The target is YjbR, a putative cytoplasmic protein from bacteria, and the binder is an antibody Fv.

Target sequence: MFFKIGGKIFMLSSELRGVPFINLKSDPQKSLLNQQIYPSIKPGYHMNKKHWISVYPGEEISEALLRDLINDSWNLVVDGLAKRDQKRLRPDSTVNQ

Starting Fv: VH: QVQLQESGPGLVKPSETLSLTCTVSGFSVSNYLGHWVRQAPGKGLEWLGVIFLFGFIPYNTPFTSRLTISVDTSKNQFSLKLSSVTAADTAVYYCARSRYGVFDHWGQGTLVTVSS VL: EIVLTQSPDFQSVTPKEKVTITCRASQSVGGFLHWYQQKPDQSPKLLIKHHHTKDSGIPSRFSGSGSGTDFTLTINSLEAEDAATYYCQQLYGIIWTFGQGTKLEIK

Here is the predicted structure of the unmutated complex.
Amino acid sequence: MFFKIGGKIFMLSSELRGVPFINLKSDPQKSLLNQQIYPSIKPGYHMNKKHWISVYPGEEISEALLRDLINDSWNLVVDGLAKRDQKRLRPDSTVNQ
Amino acid sequence: QVQLQESGPGLVKPSETLSLTCTVSGFSVSNYLGHWVRQAPGKGLEWLGVIFLFGFIPYNTPFTSRLTISVDTSKNQFSLKLSSVTAADTAVYYCARSRYGVFDHWGQGTLVTVSS
Amino acid sequence: EIVLTQSPDFQSVTPKEKVTITCRASQSVGGFLHWYQQKPDQSPKLLIKHHHTKDSGIPSRFSGSGSGTDFTLTINSLEAEDAATYYCQQLYGIIWTFGQGTKLEIK
């Protein structure tokens, strides 16, 4: 299942050998750090491995961490859009999904 | 065989900079997180900070203004600088490595005394 | 910041007794709670990772248990060589913290 903002994917949910995972865009340096800390975070499956991570189920993957990773992906994708689109999607602290 | 070895001066004067190096063998600093942990005499373990290849260095907040951790991949080393030291910085300093949140190997430790 | 509080601070124990050390976290740490042994004048040594998994070569008398905020290190039949200080350690976010330590002595 693909999740898009501004016509661009920021999250993908799928399975690998029956194990669910999500792909998220991530800062390359933060991605490598997270892969060193969290066993359930791996290089993006079927995605650019420099800019994408795969998050698998694991005890160490808290709901709060997962929300932060999803939010980071959304912001990275929005940062790559035209400035008009960025302003439309970030008018205030309110976000309509 | 995995080894970490701390090196540096054992005596540092107050207000000066404490400087230590961890030389590692049996693994590359490129593949593990490097850490500095200290232990004041008779006290517990205190984590100082962490370094990875690209210089991403999340420090323990009380040390952010005084602490620098750096890495030299060509020498397979990482280093600690702690500025403006006082007697409270007297401790045994350990380097350690981690993966998946666990310190699996430690250096032998080096005592640094801050004294006039 | 998560604070780890160990109990007891100190315990004098007889060989072959069962010893229990606790570590309480100020908030849930999930599976990121680990135990280290430090003998006098030595570096810390990893005993238990991810609250219940023994590291390679650790004697069977050591075990770890617990979840959430309350964790336990157990030595089922204490040996003289187990006299040491024991530390719990956690990682949450990007901050590593240690408990204050529990010193075991033989008597």

The site on YjbR combines helical residues (Q29, K30, L32, L33, N34, Q36 and I37) with loop residues (Y38, P39, E59, E60 and S62). Antibody residues are prefixed VH or VL and numbered sequentially along each chain; residues without a prefix belong to the target. Every structure and binding outcome here is computed, and nothing has been measured.

Each mutant is built on, and compared with, the current lead, meaning the best design so far. At first this is the starting Fv, which the prediction cannot place reliably on YjbR.

## Mutant 1

VH F54→V with VH G101→R is predicted to bind worse. CDR-H2 gives up an aromatic ring, while a flexible CDR-H3 glycine becomes long and positively charged. Neither design has a dependable pose, so contacts cannot explain the loss.

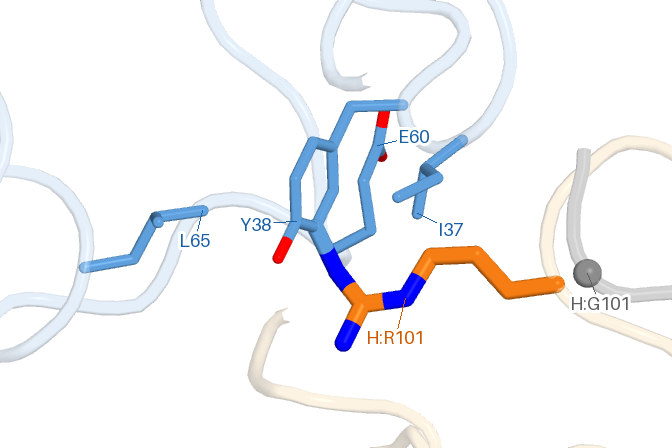
VH G101→R near I37, Y38, E60 and L65, with the old side chain gray, the new one orange and target residues blue. Here and below, any dashes link polar atoms that lie close in one sampled model; some don't hold up in repeat predictions, and the text doesn't count them.

## Mutant 2

Combining VH Y32→W, VH R99→E, VH Y100→H and VL L91→I gives worse predicted binding. The set reverses a charge in CDR-H3, resizes two rings and moves a side-chain branch in CDR-L3. Placement stays uncertain, and no single mutation can be blamed.

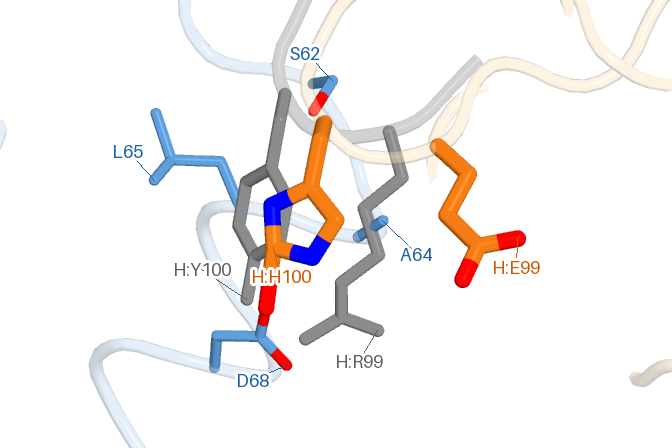
VH Y100→H and VH R99→E near S62, A64, L65 and D68, with the earlier binder overlaid on the mutant's pose.

## Mutant 3

With VH L33→Q and VH F52→V, the Fv is predicted to bind worse. Both reduce the hydrophobic surface available for burial, in CDR-H1 and CDR-H2 respectively, but there is no trustworthy interface to show whether that matters.

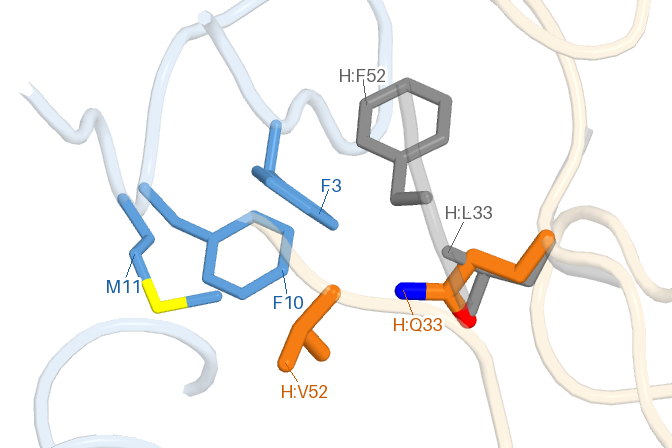
VH F52→V and VH L33→Q near F3, F10 and M11, with the earlier binder overlaid on the mutant's pose.

## Mutant 4

The mutant carrying VH F52→Y, VH F56→L, VH R99→K and VL Y92→D is predicted to bind worse. The VH changes are fairly conservative, whereas CDR-L3 trades a ring for a negative charge. The Fv remains unsettled on the target, leaving the cause open.

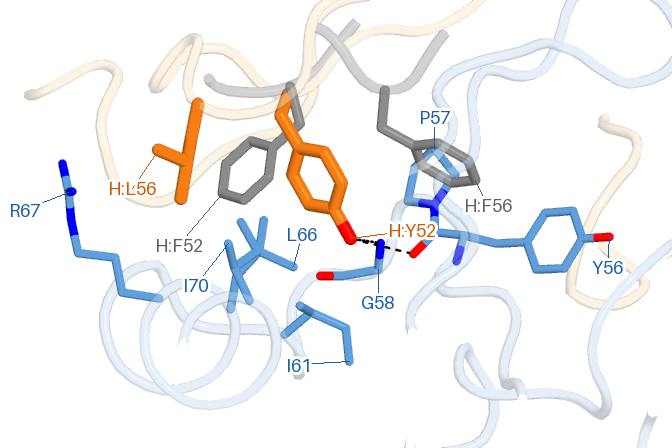
VH F52→Y and VH F56→L near target Y56, P57, I61 and L66, with the earlier binder overlaid on the mutant's pose.

## Mutant 5

Pairing VH R99→K with VH G101→Y makes predicted binding worse. CDR-H3 keeps its positive charge but gains a bulky ring in place of glycine. Both mutants that replace this glycine fare worse, though neither isolates it or yields reliable contacts.

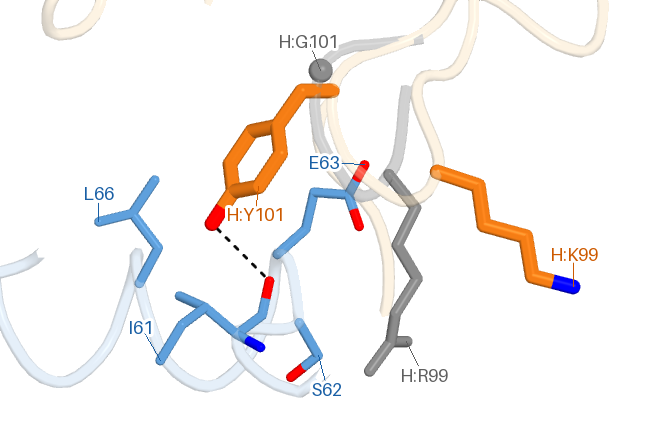
VH G101→Y and VH R99→K near I61, S62, E63 and L66, with the earlier binder overlaid on the mutant's pose.

## Mutant 6

VH F54→Y plus VL G93→Y is predicted to bind worse. Tyrosine often serves antibodies well because it can both pack and hydrogen-bond, yet adding it at these CDR-H2 and CDR-L3 positions produces no well-defined interface.

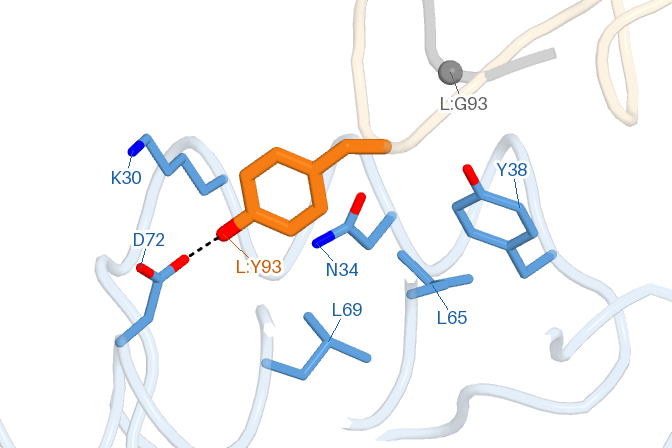
VL G93→Y near K30, N34, Y38 and L65.

## Mutant 7

After VH L33→I and VL L91→H, predicted binding is worse. One leucine changes shape and the other becomes a polar ring, again without a pose firm enough to interpret. The starting Fv is still the current lead.

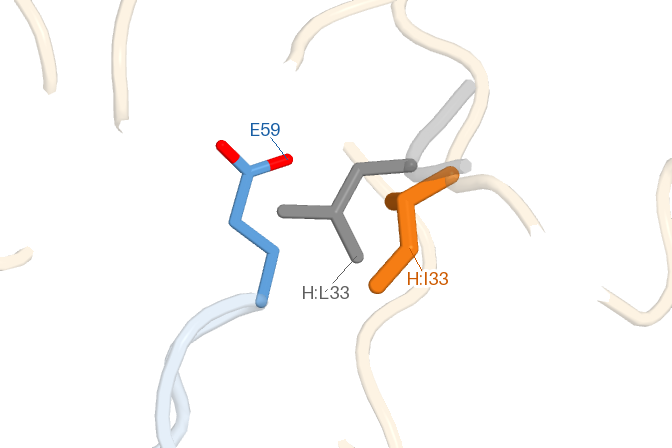
VH L33→I near E59, with the earlier binder overlaid on the mutant's pose.

## Mutant 8

VH F54→D with VL G30→S is predicted to bind better, and this mutant becomes the current lead. The Fv now takes a credible pose. In CDR-H2, VH D54 hydrogen-bonds to Q29, whose amide is a natural partner for a carboxylate. In CDR-L1, the small VL S30 rests against Y38.

Unchanged residues supply much of the interface: VH F52 and VH Y100 meet the helix and the loop after it, while VL reaches E59 and E60. Either mutation could be what settles this arrangement, since they arrive together.

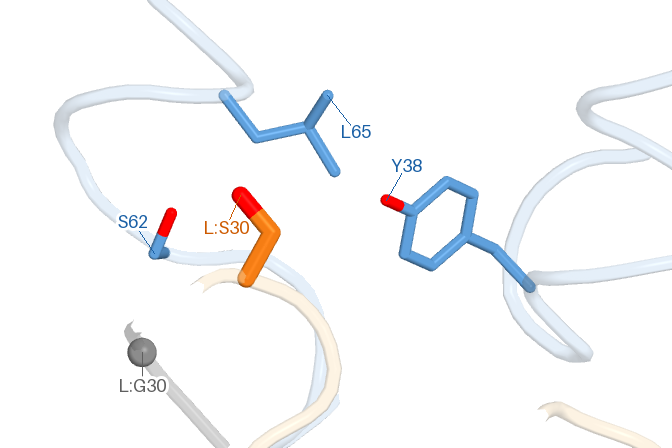
VL G30→S near Y38, S62 and L65, with the earlier binder overlaid on the mutant's pose.

## Mutant 9

With VH Y100→H and VL G31→I, the Fv is predicted to bind far worse. In the current lead, VH Y100 lies against Q36, Y38 and P39, and VL G31 shares a backbone-to-backbone hydrogen bond with E60. The mutant has no reliable placement. A smaller ring may cover less of that patch, and a branched side chain may disturb the CDR-L1 backbone, but these effects cannot be separated.

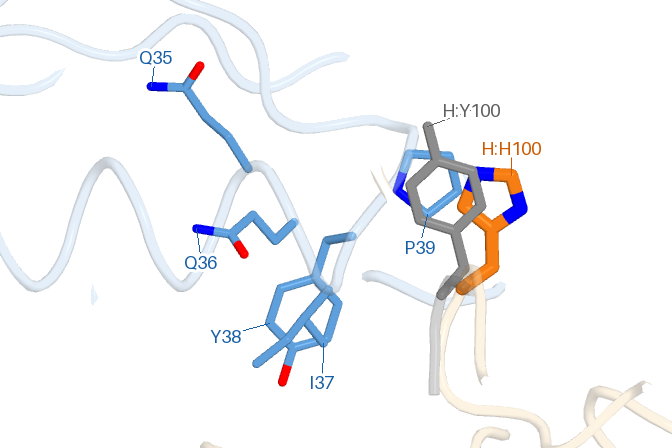
VH Y100→H near Q36, Y38 and P39, with the mutant overlaid on the earlier pose.

## Mutant 10

Introducing VH R99→Y and VL Y92→V makes predicted binding far worse. Neither original residue touches the target consistently, so direct contacts do not explain why the pose becomes uncertain. An indirect effect on the shape of CDR-H3 or CDR-L3 is possible.

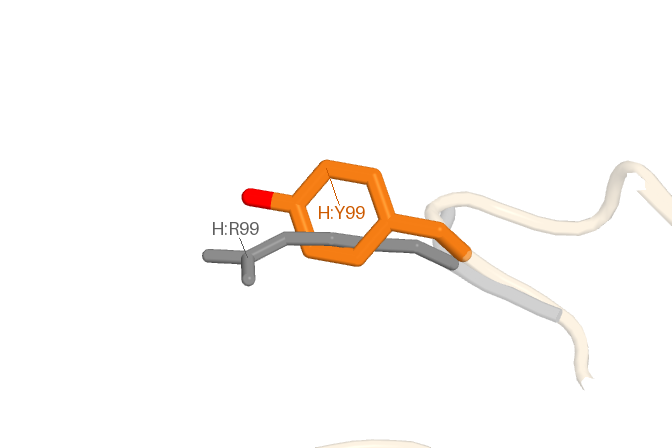
VH R99→Y, with the mutant overlaid on the earlier pose and no target residue near enough to draw.

## Mutant 11

VH F52→R together with VL F32→L is predicted to bind worse. In the current lead, VH F52 sits on target L33, Q36 and I37, and VL F32 leans on E59 and E60. The mutant no longer docks convincingly. Charged arginine plausibly suits the largely hydrophobic helix patch poorly, although losing the VL ring may also contribute.

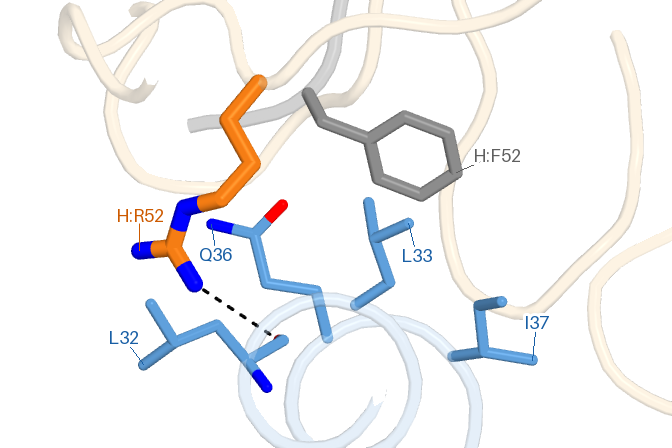
VH F52→R near target L32, L33, Q36 and I37.

## Mutant 12

The combination of VH Y100→H, VL S30→G, VL H52→K and VL G93→N is predicted to bind worse. Beforehand, VH Y100 covers Q36, Y38 and P39, VL S30 touches Y38, VL H52 in CDR-L2 hydrogen-bonds to E59, and VL G93 grazes I37. Afterwards the pose is too uncertain to read. Lysine might seem a good partner for E59, but any benefit fails to show in this company.

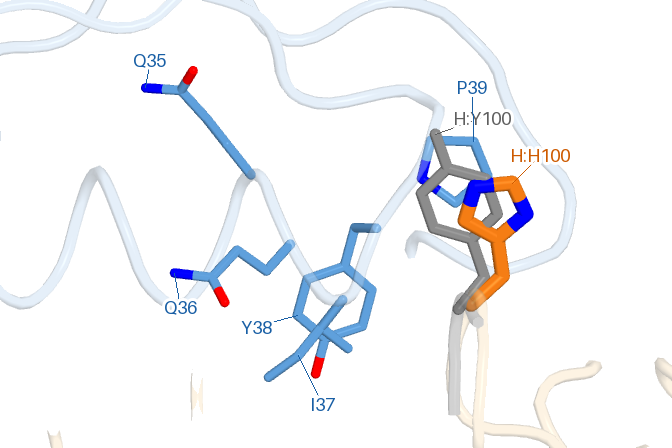
VH Y100→H near Q35, Q36, I37, Y38 and P39.

## Mutant 13

For VH D54→R with VH Y100→H, predicted binding is far worse. The aspartate that bonds to Q29 becomes longer and oppositely charged, the ring over Q36, Y38 and P39 shrinks, and no clear pose remains. VH Y100→H recurs in several losing mutants, but always with other mutations, so its own effect is unresolved.

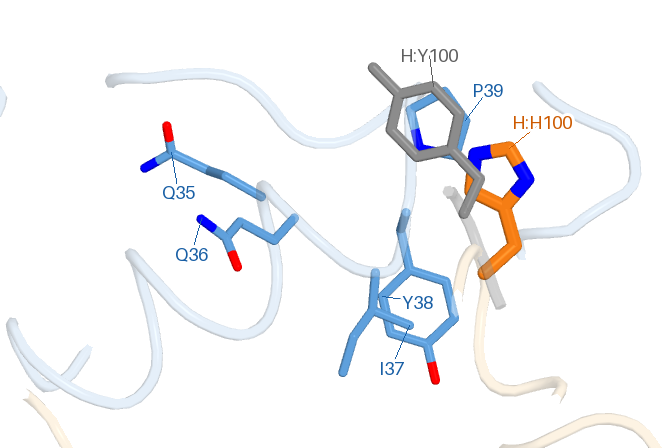
VH Y100→H beside the target stretch from Q35 to P39.

## Mutant 14

VL S30→I plus VL F32→M is predicted to bind far worse. These CDR-L1 positions contact the target's loops in the current lead, VL S30 at Y38 and VL F32 at E59 and E60, and the mutant cannot be placed with confidence. Isoleucine may be too bulky where serine fits, though the pair does not prove it. Mutant 8 remains the current lead.

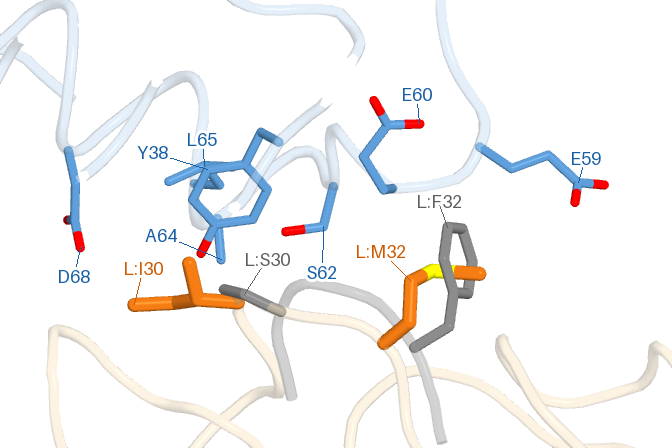
VL S30→I and VL F32→M near Y38, E59, E60 and S62.

## Mutant 15

With VH F52→L, VH Y100→H, VL Y92→V and VL I94→Y, the Fv is predicted to bind better. All four mutations carry forward, and the pose shifts.

Where VL I94 only brushes target L33, VL Y94 spreads across L33, N34, I37 and Y38 and hydrogen-bonds to N34. A ring with a polar tip suits this mixed surface. VH L52 touches target L32 in place of the phenylalanine's L33, Q36 and I37. VH H100 keeps P39, gives up Y38 and forms a backbone-to-backbone hydrogen bond with Q36. VL position 92 has no lasting contact either way.

Elsewhere, VH L33 settles against target L33 and Q36, and VH S30 gains a backbone hydrogen bond to Q36. VH L53 loses its packing and hydrogen bond with Q36, and VH F56 leaves target L33. VL Y94 is a tempting explanation for the gain, but it is not tested alone. VH H100 and VL V92, both seen in losing mutants, are at least tolerated here.

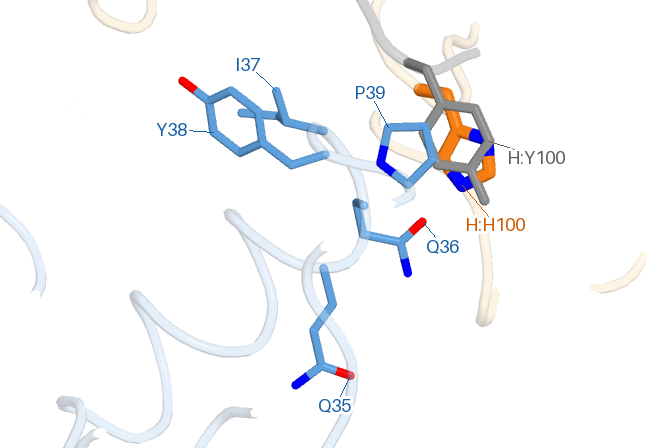
VH Y100→H near Q36, I37, Y38 and P39.

## Mutant 16

Pairing VH I57→R with VL F32→M gives better predicted binding, and both join the current lead. Each position actually loses contact. VH I57 touches Q29, whereas VH R57 has no consistent partner, and VL M32 retains only E60 from the phenylalanine's I37, Y38 and E60.

Around them, VH D54 gains a backbone hydrogen bond to Q29, VH F56 returns to target L33, and VL H51 packs against E59. Lost are the VH S30 bond to Q36 and the contacts of VH Y59 with target L33 and VL Y94 with Y38. Neighboring residues may be seated better, but the contacts give no clear reason for the gain.

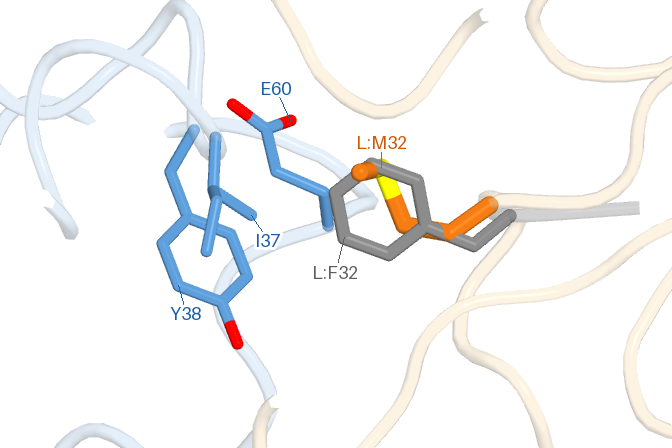
VL F32→M near I37, Y38 and E60.

## Mutant 17

VH F56→Y with VL G31→I is predicted to bind better, and both are kept. VH F56 touches only target L33, while VH Y56 lies along Q29, K30 and L33 and bonds backbone to backbone with Q29. That bond does not use the new hydroxyl, which suggests a change in how the loop sits. VL G31 has only a glancing contact with E59, whereas VL I31 rests on E59 and E60, plausibly against their nonpolar carbons.

VH P58 also gains target L33. The hydrogen bonds from VH D54 to Q29 and VL H51 to E59 disappear, as does a VL S30 contact with E60. Broader packing may outweigh these losses, though neither mutation can take sole credit.

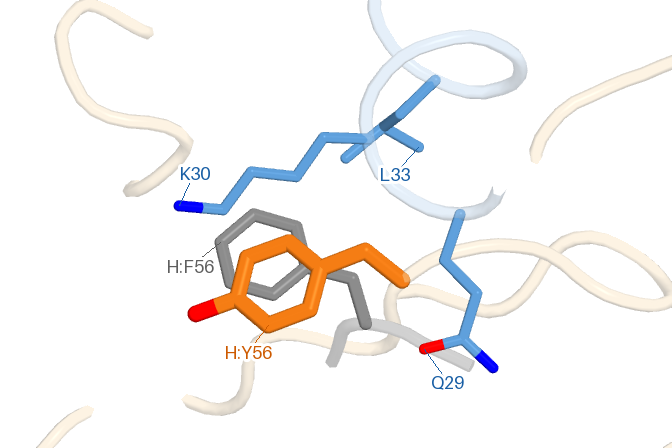
VH F56→Y near target Q29, K30 and L33.

## The resulting design

Mutant 17 is the best design overall. It has a confidently modelled interface and is predicted to bind far better than the starting Fv.

Final Fv: VH: QVQLQESGPGLVKPSETLSLTCTVSGFSVSNYLGHWVRQAPGKGLEWLGVILLDGYRPYNTPFTSRLTISVDTSKNQFSLKLSSVTAADTAVYYCARSRHGVFDHWGQGTLVTVSS VL: EIVLTQSPDFQSVTPKEKVTITCRASQSVSIMLHWYQQKPDQSPKLLIKHHHTKDSGIPSRFSGSGSGTDFTLTINSLEAEDAATYYCQQLVGYIWTFGQGTKLEIK

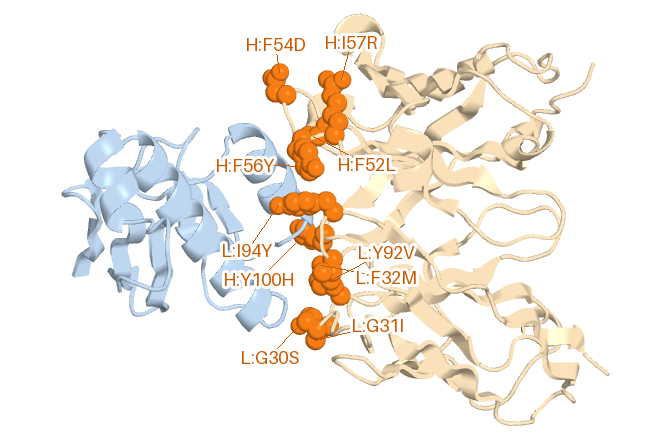
The whole final complex, with YjbR pale blue, the Fv pale orange and side chains that differ from the start as orange spheres.

## What YjbR wants from a binder

The predictions favor hydrophobic and aromatic cover for the target helix. VH L33, VH L52 and VH P58 gather around target L33, with VH L52 also reaching L32, while VL L91 and VL W96 cover I37. Tyrosine suits the places where this patch meets polar residues: VH Y56 beside Q29 and K30, and VL Y94 spanning K30, L33 and I37 while bonding to N34.

Q36 is the polar anchor in the model, hydrogen-bonding with VH R99 and through backbone bonds with VH N31 and VH H100, which also rests on P39. At the target's loops, the favored design uses nonpolar CDR-L1 side chains, with VL I31 against E59 and E60 and VL M32 against Y38 and E60.

The predictions disfavor combinations that put arginine at VH 52 or VH 54, place isoleucine at VL 30, or replace VH L33, VH R99, VH G101 or VL L91. These cautions are tentative, because no mutation is tested alone and several appear only in designs without a reliable pose. VH H100, VL I31, VL M32 and VL V92 each occur in a mutant predicted to bind far worse and also in the best design, so a side chain is best judged together with its neighbors and the pose they support.